Designing an antibody against a bacterial OriC-binding protein

A tyrosine stands out from a helix of the bacterial OriC-binding nucleoid-associated protein, with two isoleucines on one side and an arginine and an aspartate on the other. This protein is the target, and the binder is an antibody Fv. Every structure and every effect on binding described here comes from computation, with no experiment behind it.

The target sequence is MTVQDYLLKFRKISSLESLEKLFDHLNYTLTDDSDIINMYRAADHRRAELISGGRLFDVGQVPKSVWHYVQ

The starting design is VH: QITLKESGPTLVKPTQTLTLTCTVSGFSLTKNNIHWIRQPPGKALEWLGVIFRSDRKFYNAAFMSRLTITKDNSKNQVVLTMNNMDPVDTATYYCARTWGSYGAADYWGQGTLVTVSS VL: DIQMTQSPSSLSASVGDRVTITCKASQDVNNYLAWYQQKPGKAPKLLIYDATKLETGVPDRFSGSGYGTDFTFTISSLQPEDIATYFCQQLSKYPLTFGQGTKLEIK

Computed backbone of the complex, before any changes:
Amino acid sequence: MTVQDYLLKFRKISSLESLEKLFDHLNYTLTDDSDIINMYRAADHRRAELISGGRLFDVGQVPKSVWHYVQ
Amino acid sequence: QITLKESGPTLVKPTQTLTLTCTVSGFSLTKNNIHWIRQPPGKALEWLGVIFRSDRKFYNAAFMSRLTITKDNSKNQVVLTMNNMDPVDTATYYCARTWGSYGAADYWGQGTLVTVSS
Amino acid sequence: DIQMTQSPSSLSASVGDRVTITCKASQDVNNYLAWYQQKPGKAPKLLIYDATKLETGVPDRFSGSGYGTDFTFTISSLQPEDIATYFCQQLSKYPLTFGQGTKLEIK
Repeated sequence: MTVQDYLLKFRKISSLESLEKLFDHLNYTLTDDSDIINMYRAADHRRAELISGGRLFDVGQVPKSVWHYVQ
Repeated sequence: QITLKESGPTLVKPTQTLTLTCTVSGFSLTKNNIHWIRQPPGKALEWLGVIFRSDRKFYNAAFMSRLTITKDNSKNQVVLTMNNMDPVDTATYYCARTWGSYGAADYWGQGTLVTVSS
Repeated sequence: DIQMTQSPSSLSASVGDRVTITCKASQDVNNYLAWYQQKPGKAPKLLIYDATKLETGVPDRFSGSGYGTDFTFTISSLQPEDIATYFCQQLSKYPLTFGQGTKLEIK
């Protein structure tokens, strides 16, 4: 599955708490490195969206300044 | 001030195990990913692997059989272990920080030259 | 693995010249591409991220363009302090890979 595929799954979630539960589940169950990396990228992307008041960004278009708030 | 510093032996004999420590300051290992990258003299940079803030690890397949990355969040330390060193492994070794899972390396350590010779 | 082919391997230019360096990825990397400057005996310094965005504190004579597989790095007016080796890096797929570098010298 691609970064976009995982992002669509995470976009069904509107809170950081629920996002982290889905992330932990996928991190435990996924075994393919490519899937895990894509899932990680999508989860970080969705964390950035939720911290930005739910503003949506296209894959690869999250501003570096937004990452400041995730950290 | 954000800093990373590599420490460990500068001379290693063939077949020995290399252990390098990256000590970080000014940011938390619970929120940042750390990469290990090396540069043989006069050659291109080679990515060795990454340890994520979640403790998940990914290694370059070319080194995976002899490479281990670990960390201690409370000590601000990331440790590279590379078994069975060979003269071709002579390089400057760097640790570097990235933001997010696909961010570029915005802070690098100064690097440490490791020479592998008898 | 994604191979990054960087051109030229070396170049020599005069102060004030426009300098152009290219990277070609063997696979689509979207905009997950960075450019670094490395001076002798020093660690790489990030100049450009996301193919086109300037890192904080980097002079605006440096710029990047491209998307997908073909990327260009430009110094609009070369300065004496720009003597260095320049590398591209793709961040799309593991293993992360670097171009072979371009050694830039002043005439």

Numbering runs sequentially along each chain and follows no antibody scheme. Binder residues carry VH or VL, and residues without a chain name belong to the target. Each round mutates the template, meaning the best design so far.

What verdict would you give VH N32L with VH Y102F? VH N32 only grazes Q71, while VH Y102 rests on R41 and W67 and hydrogen-bonds to H45. Neutral; predicted binding is flat, and the template stays. The leucine still grazes Q71. The phenylalanine, lacking a hydroxyl, loses the H45 bond and trades W67 for I37, so new nonpolar contact may offset what is lost.

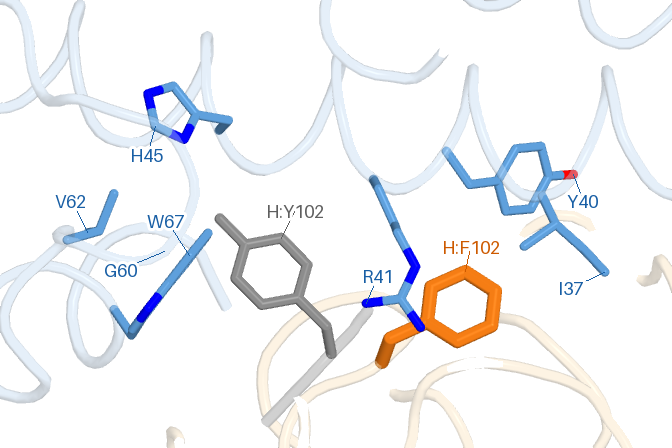
VH Y102F, with the old side chain in gray, the new one in orange and target residues, including I37, R41, H45 and W67, in blue. Throughout, dashed lines are the polar contacts of just the one model drawn; the discussion ignores those that don't recur across predictions.

Would ordering VH R56E with VH S101I give a better binder? VH R56 lies against I36 and Y40, and VH S101 touches Y40 and R41 while bonding to D44 through both side chain and backbone. No, a far worse one is predicted, and the pair is dropped. No reliable pose emerges, so there are no new contacts to read. Isoleucine cannot replace the serine's hydroxyl bond and glutamate reverses a charge, so either could be responsible.

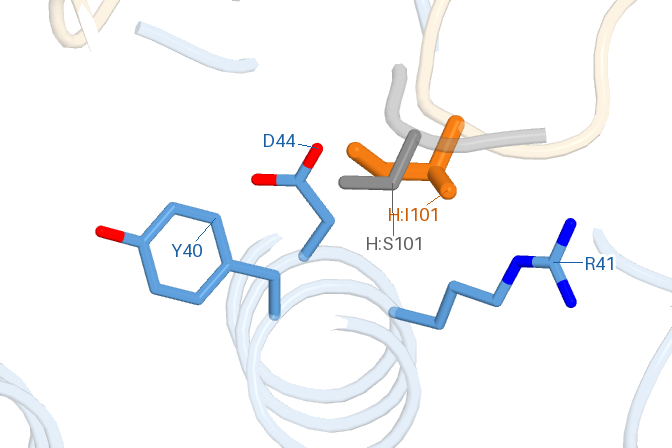
VH S101I with target Y40, R41 and D44.

Does the VH Y102I variant, giving up the ring that meets R41, H45 and W67, hold on more tightly? Seemingly not; its modelled grip stays similar, and the template stands. Isoleucine contacts I37, Y40 and R41, and its backbone bonds to R41, but CDR-H2 loses some contact with Y40 and I37. The position does not appear to need an aromatic ring.

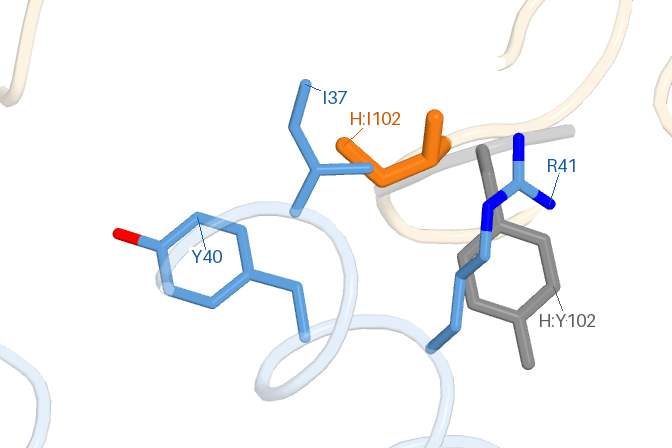
VH Y102I with target I37, Y40 and R41, the old binder laid onto the new pose.

Would VH F58I with VL S92N tighten or loosen the grip? VH F58 covers D33, I36 and I37, and the VL S92 backbone bonds to R41. Neither, according to the prediction, so the pair is left out. The isoleucine reaches only D33, and the asparagine loses the R41 bond. A new bond from VH R56 to the L30 backbone may compensate.

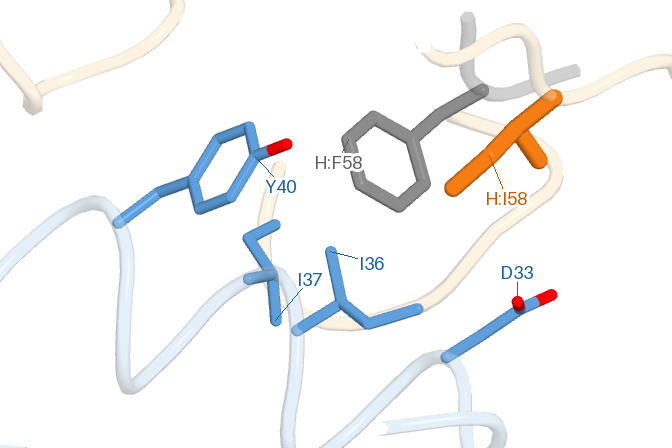
VH F58I with target D33, I36, I37 and Y40.

Would swapping the template for a variant with VH N32L, VH W99F and VH D106L improve our hit? VH N32 skims Q71, VH W99 presses on K64 and W67, and VH D106 forms a salt bridge with K64. No, the computed change is lateral, and the template stays. Phenylalanine keeps both of the tryptophan's partners, VH L32 still skims Q71, and VH L106 makes no lasting contact. The lost bridge may be affordable because VL E55 also pairs with K64.

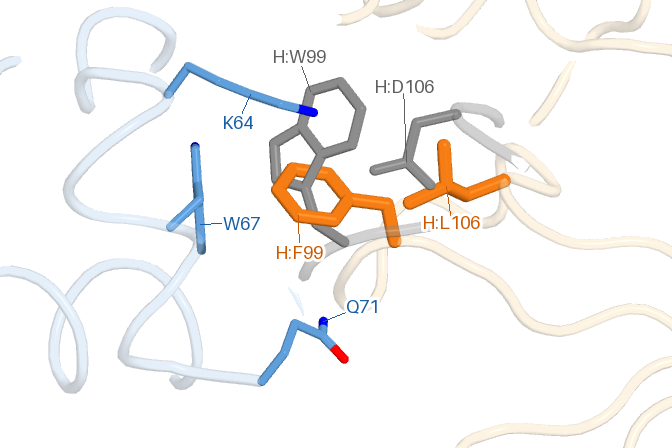
VH W99F and VH D106L with target K64, W67 and Q71.

What verdict would you give VH K31S, which shortens a lysine lying against Q71? Neutral; expected binding is flat, and the lysine stays. Serine hardly reaches Q71, which suggests that this contact contributes little.

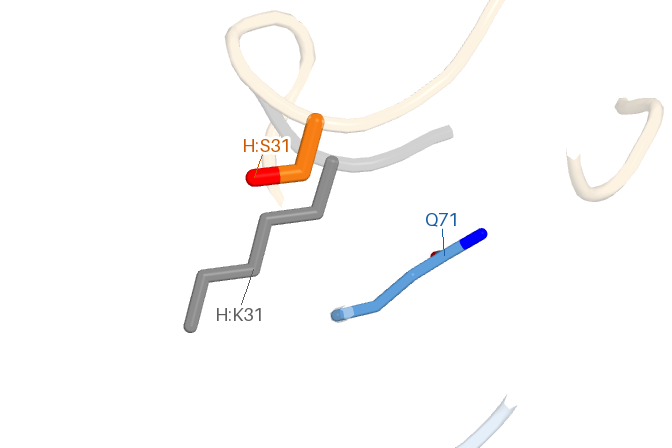
VH K31S with target Q71.

Would ordering VH S54A with VH G100S give a better binder? VH S54 hydrogen-bonds to Y40, and VH G100 just brushes D44. Yes, a better binder is predicted, and it becomes the template. The alanine settles against F23, the new serine meets W67, and the VH S101 backbone gains a bond to R41. Both small side chains seem to fit without crowding, though their contributions cannot be separated.

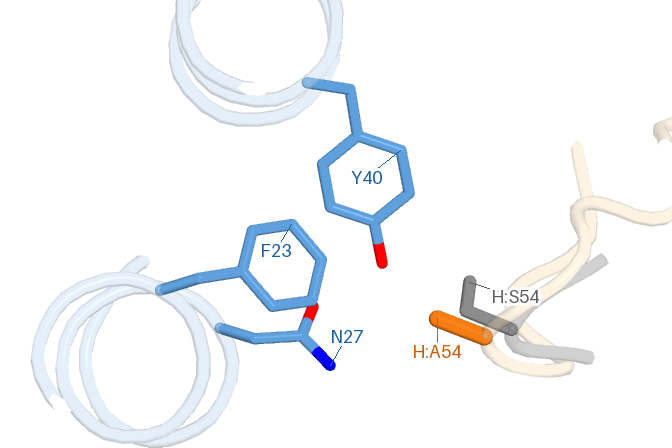
VH S54A with target F23, N27 and Y40.

Does a variant with VH F52M, VL Y49G and VL E55K hold on more tightly? VH F52 sits on Y40, while VL Y49 lies along K64 and VL E55 pairs with its charge. Seemingly not; its modelled grip loosens greatly, and it is discarded. Methionine still meets Y40, but the glycine loses K64, the new lysine scarcely touches it, and VH W99 also parts from it. Dismantling the surroundings of K64 and placing a like charge nearby is a likely cause, although the methionine may share the blame.

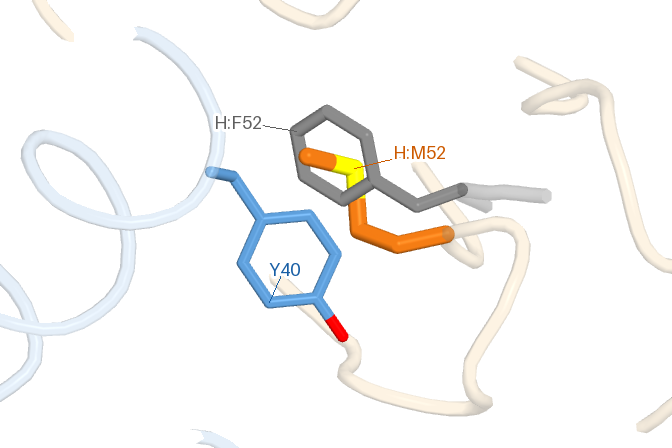
VH F52M with target Y40.

Would VH S100K with VL S92N tighten or loosen the grip? VH S100 touches W67, and VL S92 makes its backbone bond to R41. Loosen it sharply, by prediction, so the template stays. The lysine reaches D44 and W67 without forming a salt bridge, the asparagine loses the R41 bond, and VH R56 comes off Y40. Since VL S92N is tolerated in an earlier round, suspicion falls on a long, charged side chain in a confined spot.

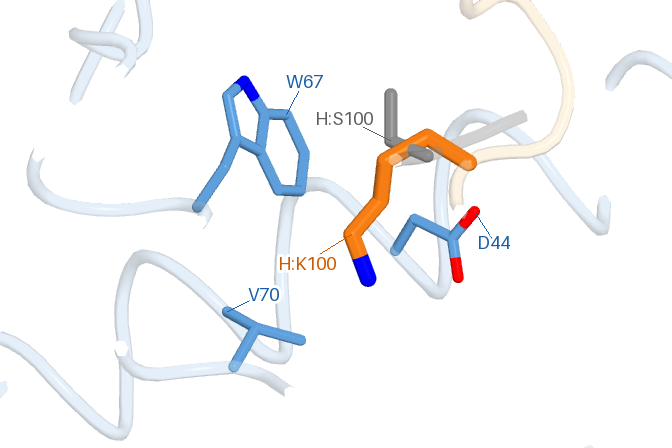
VH S100K with target D44, W67 and V70.

Would swapping in VH R53E, VL L91Q and VL K93D improve our hit? In this template VH R53 sits near the like charge of R47, the VL L91 backbone bonds to R41, and VL K93 has no stable partner. No, it is a predicted setback, and none is kept. The glutamine retains the backbone bond and the aspartate stays clear of the target, while the glutamate lands near D44 and VH A54 loses F23. The reversal at VH 53 may simply exchange one repulsion for another.

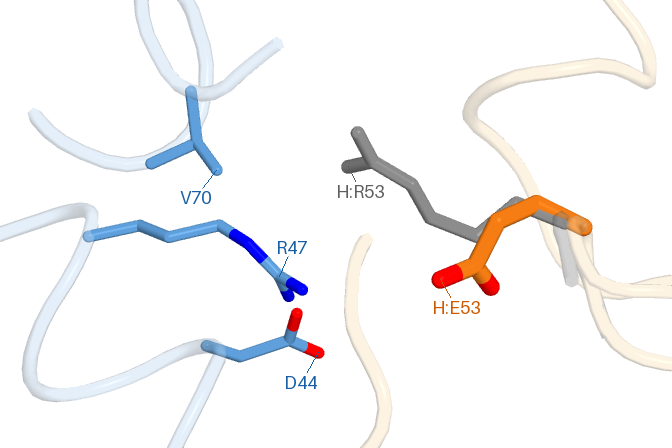
VH R53E with target D44, R47 and V70.

What verdict would you give VH F52M with VH S100W, at positions touching Y40 and W67 respectively? Unfavorable; computed binding goes down, and the template stands. Both new residues keep those partners, but hydrogen bonds from VH R56 to Y40 and from the VH S101 backbone to R41 disappear. The tryptophan's bulk may displace its loop, though the methionine's effect is not isolated.

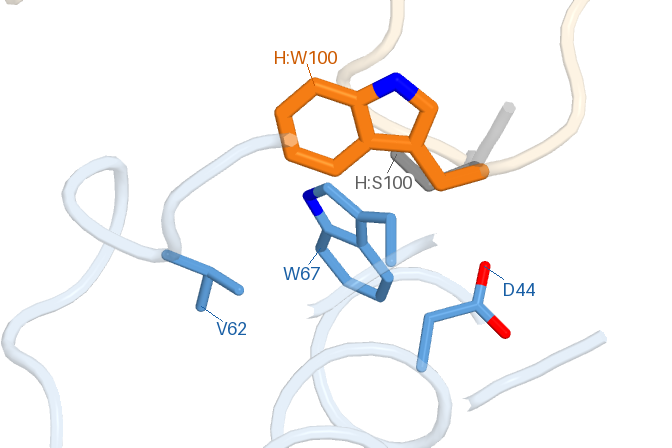
VH S100W with target D44, V62 and W67.

Would ordering VH F52W, VH F58H and VL L91Q give a better binder? VH F52 meets Y40, VH F58 spans D33, I36 and I37, and VL L91 bonds to R41 through its backbone. No, a worse one is expected, and it is set aside. Tryptophan adds I37 and glutamine keeps the bond, but histidine touches only D33, and VH R56 loses its bond to Y40. VH F58I sheds the same isoleucine contacts in a neutral round, so bulk at VH 52 or the added polarity may matter more.

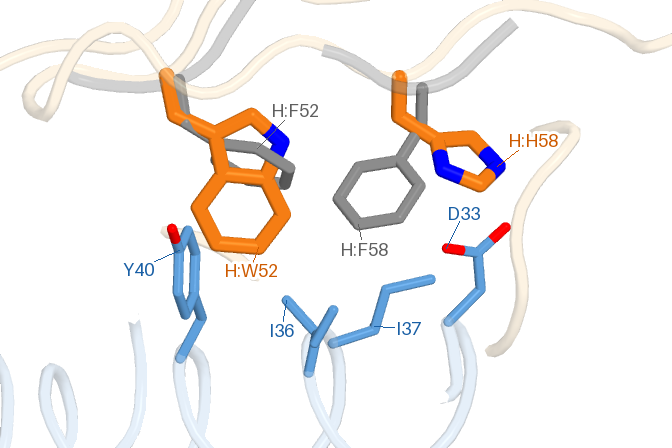
VH F58H and VH F52W with target D33, I36, I37 and Y40.

Does a variant with VH S100V and VH Y102F hold on more tightly? In this template the serine rests on W67 and the tyrosine on R41. Seemingly not; its predicted grip loosens, and both mutations are dropped. Valine keeps W67 and phenylalanine adds I37 and Y40, yet VH A54 leaves F23 and VH S101 loses its backbone bond to R41. With VH Y102F tolerated earlier, the branched valine is the likelier cause.

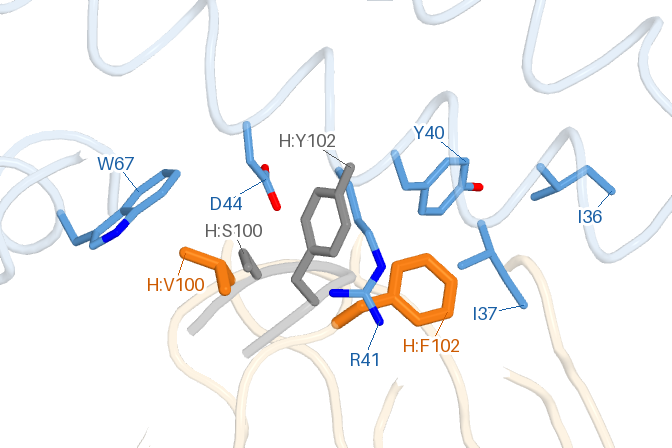
VH Y102F and VH S100V with target I37, Y40, R41 and W67, the old binder laid onto the new pose.

Would VH F52L, replacing the ring that lies on Y40, tighten or loosen the grip? Tighten it, the prediction says, and this variant becomes the template. Leucine still contacts Y40. VH R56 gives up its bond to Y40, but VH R53 gains a salt bridge with D44 and the VH A54 backbone bonds to N27 and Y40. A more compact side chain probably lets CDR-H2 sit closer to the target.

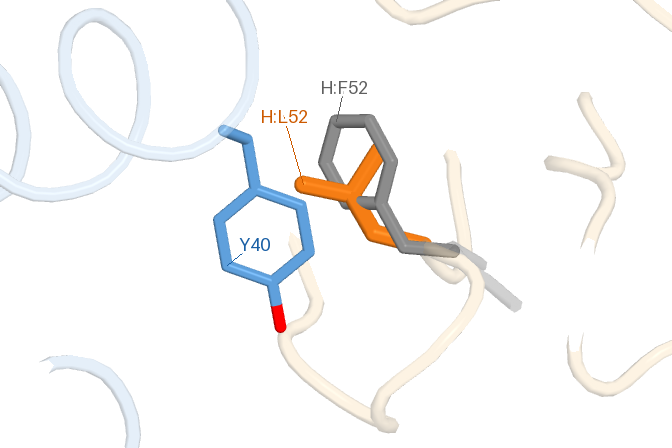
VH F52L with target Y40.

Would swapping in VH A105L, at a position with no lasting target contact, improve our hit? No, the modelled change is lateral, and alanine stays. Leucine finds no steady partner either, so its extra size apparently adds nothing.

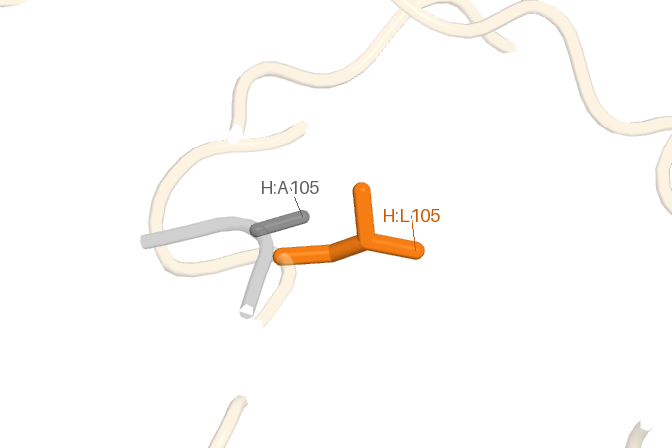
VH A105L, with no target residue near enough to be drawn.

What verdict would you give VH K31S, VH L52F and VH R97Y? VH K31 lies against Q71, VH L52 meets Y40, and VH R97 only brushes Q71. Unfavorable; predicted binding goes down, and the template stands. The serine and phenylalanine keep their positions' partners, and the tyrosine bonds to Q71. However, the VH R53 bridge to D44 and the VH A54 bond to N27 vanish. Both arrive with the leucine, which points to the restored phenylalanine as the likely cause.

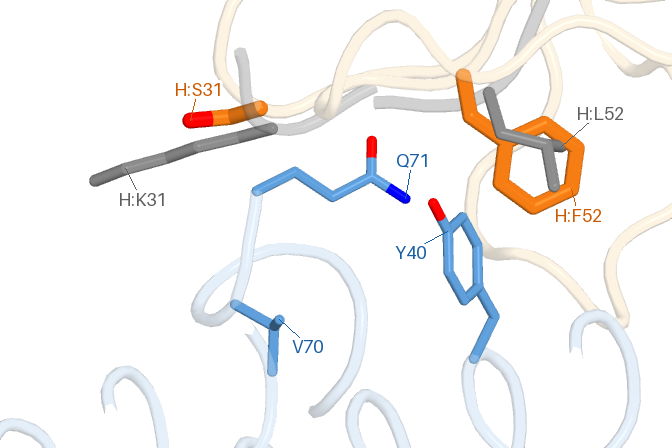
VH K31S and VH L52F with target Y40, V70 and Q71.

Would ordering VH R53Y, VL S92N and VL Y94F give a better binder? VH R53 bridges to D44 and touches Y40 and the like-charged R47, the VL S92 backbone bonds to R41, and VL Y94 rests on I37. Yes, a better binder is predicted, and all three enter the template. The new tyrosine lies against F23, Y40, D44 and R47, hydrogen-bonding to the last two, while both VL positions keep their contacts. An uncharged ring that can bond to acid and base alike plausibly suits this spot, but no variant tests it alone.

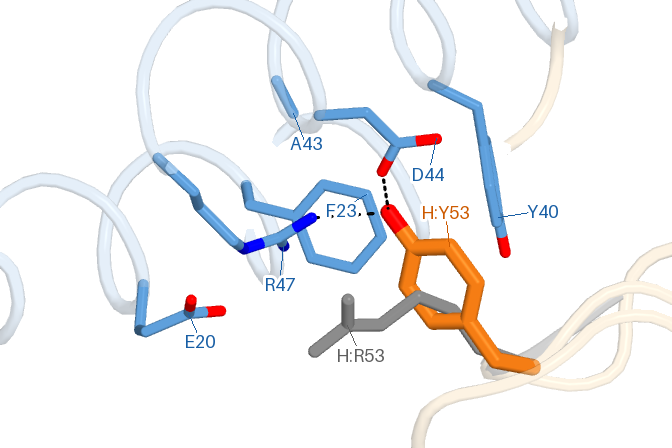
VH R53Y with target F23, Y40, D44 and R47.

Does the VH W99Q variant hold on more tightly? The tryptophan leans on K64 and W67, and its backbone bonds to Q71. Seemingly not; its computed grip stays similar, and tryptophan is retained. Glutamine leaves K64 and W67 to touch and bond with Q71. VH S101 and VH Y102 take up contact with W67, which may make up the difference.

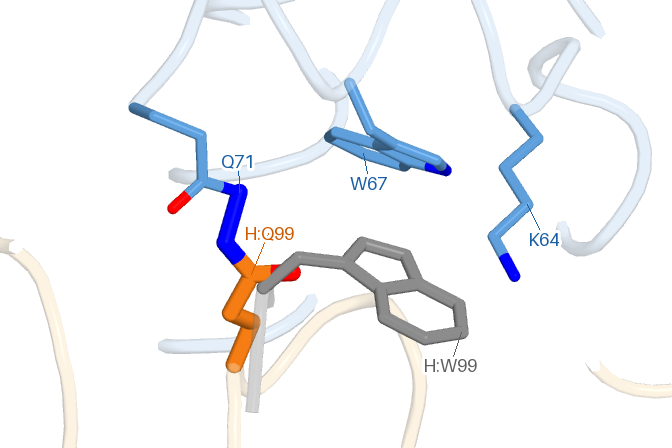
VH W99Q with target K64, W67 and Q71.

Which design comes out best? It carries VH F52L, VH R53Y, VH S54A, VH G100S, VL S92N and VL Y94F. Its interface is modelled with confidence, and it is predicted to bind far better than the starting design.

Its sequence is VH: QITLKESGPTLVKPTQTLTLTCTVSGFSLTKNNIHWIRQPPGKALEWLGVILYADRKFYNAAFMSRLTITKDNSKNQVVLTMNNMDPVDTATYYCARTWSSYGAADYWGQGTLVTVSS VL: DIQMTQSPSSLSASVGDRVTITCKASQDVNNYLAWYQQKPGKAPKLLIYDATKLETGVPDRFSGSGYGTDFTFTISSLQPEDIATYFCQQLNKFPLTFGQGTKLEIK

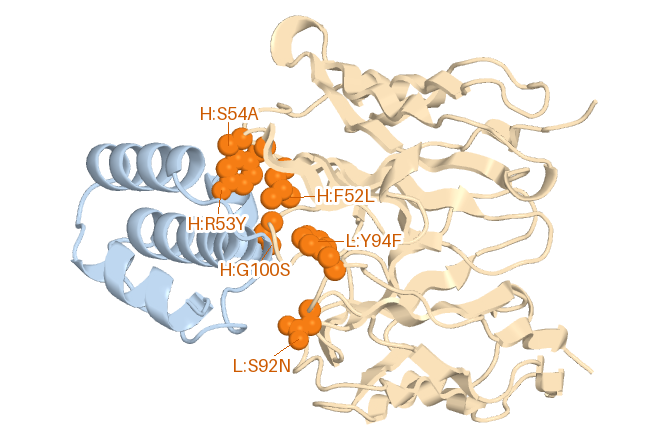
The whole final complex, with the target in pale blue, the binder in pale orange and side chains that differ from the start as orange spheres.

What does this target want from a binder? The predictions favor a close fit of CDR-H2 around Y40. Leucine at VH 52 has the clearest support, since it helps as a lone mutation. Combined mutations support an uncharged, hydrogen-bonding tyrosine at VH 53 between D44 and R47, and a small alanine at VH 54 against F23. In CDR-H3 they favor serine at VH 100 beside W67 and serine at VH 101 bonding to D44 and R41. They also favor keeping VH R56 along I36 and Y40, and the aromatic VL Y49 and acidic VL E55 around K64.

What can vary, and what is best avoided? VH 31, VH 99, VH 102 and VH 105 each accept a single substitution with little predicted effect. Designs are predicted to fare worse with a large aromatic at VH 52, an acid at VH 53 or VH 56, side chains bulkier than serine at VH 100 or VH 101, or a positive charge facing K64. Most of these warnings come from mutations made together, so they mark likely causes only.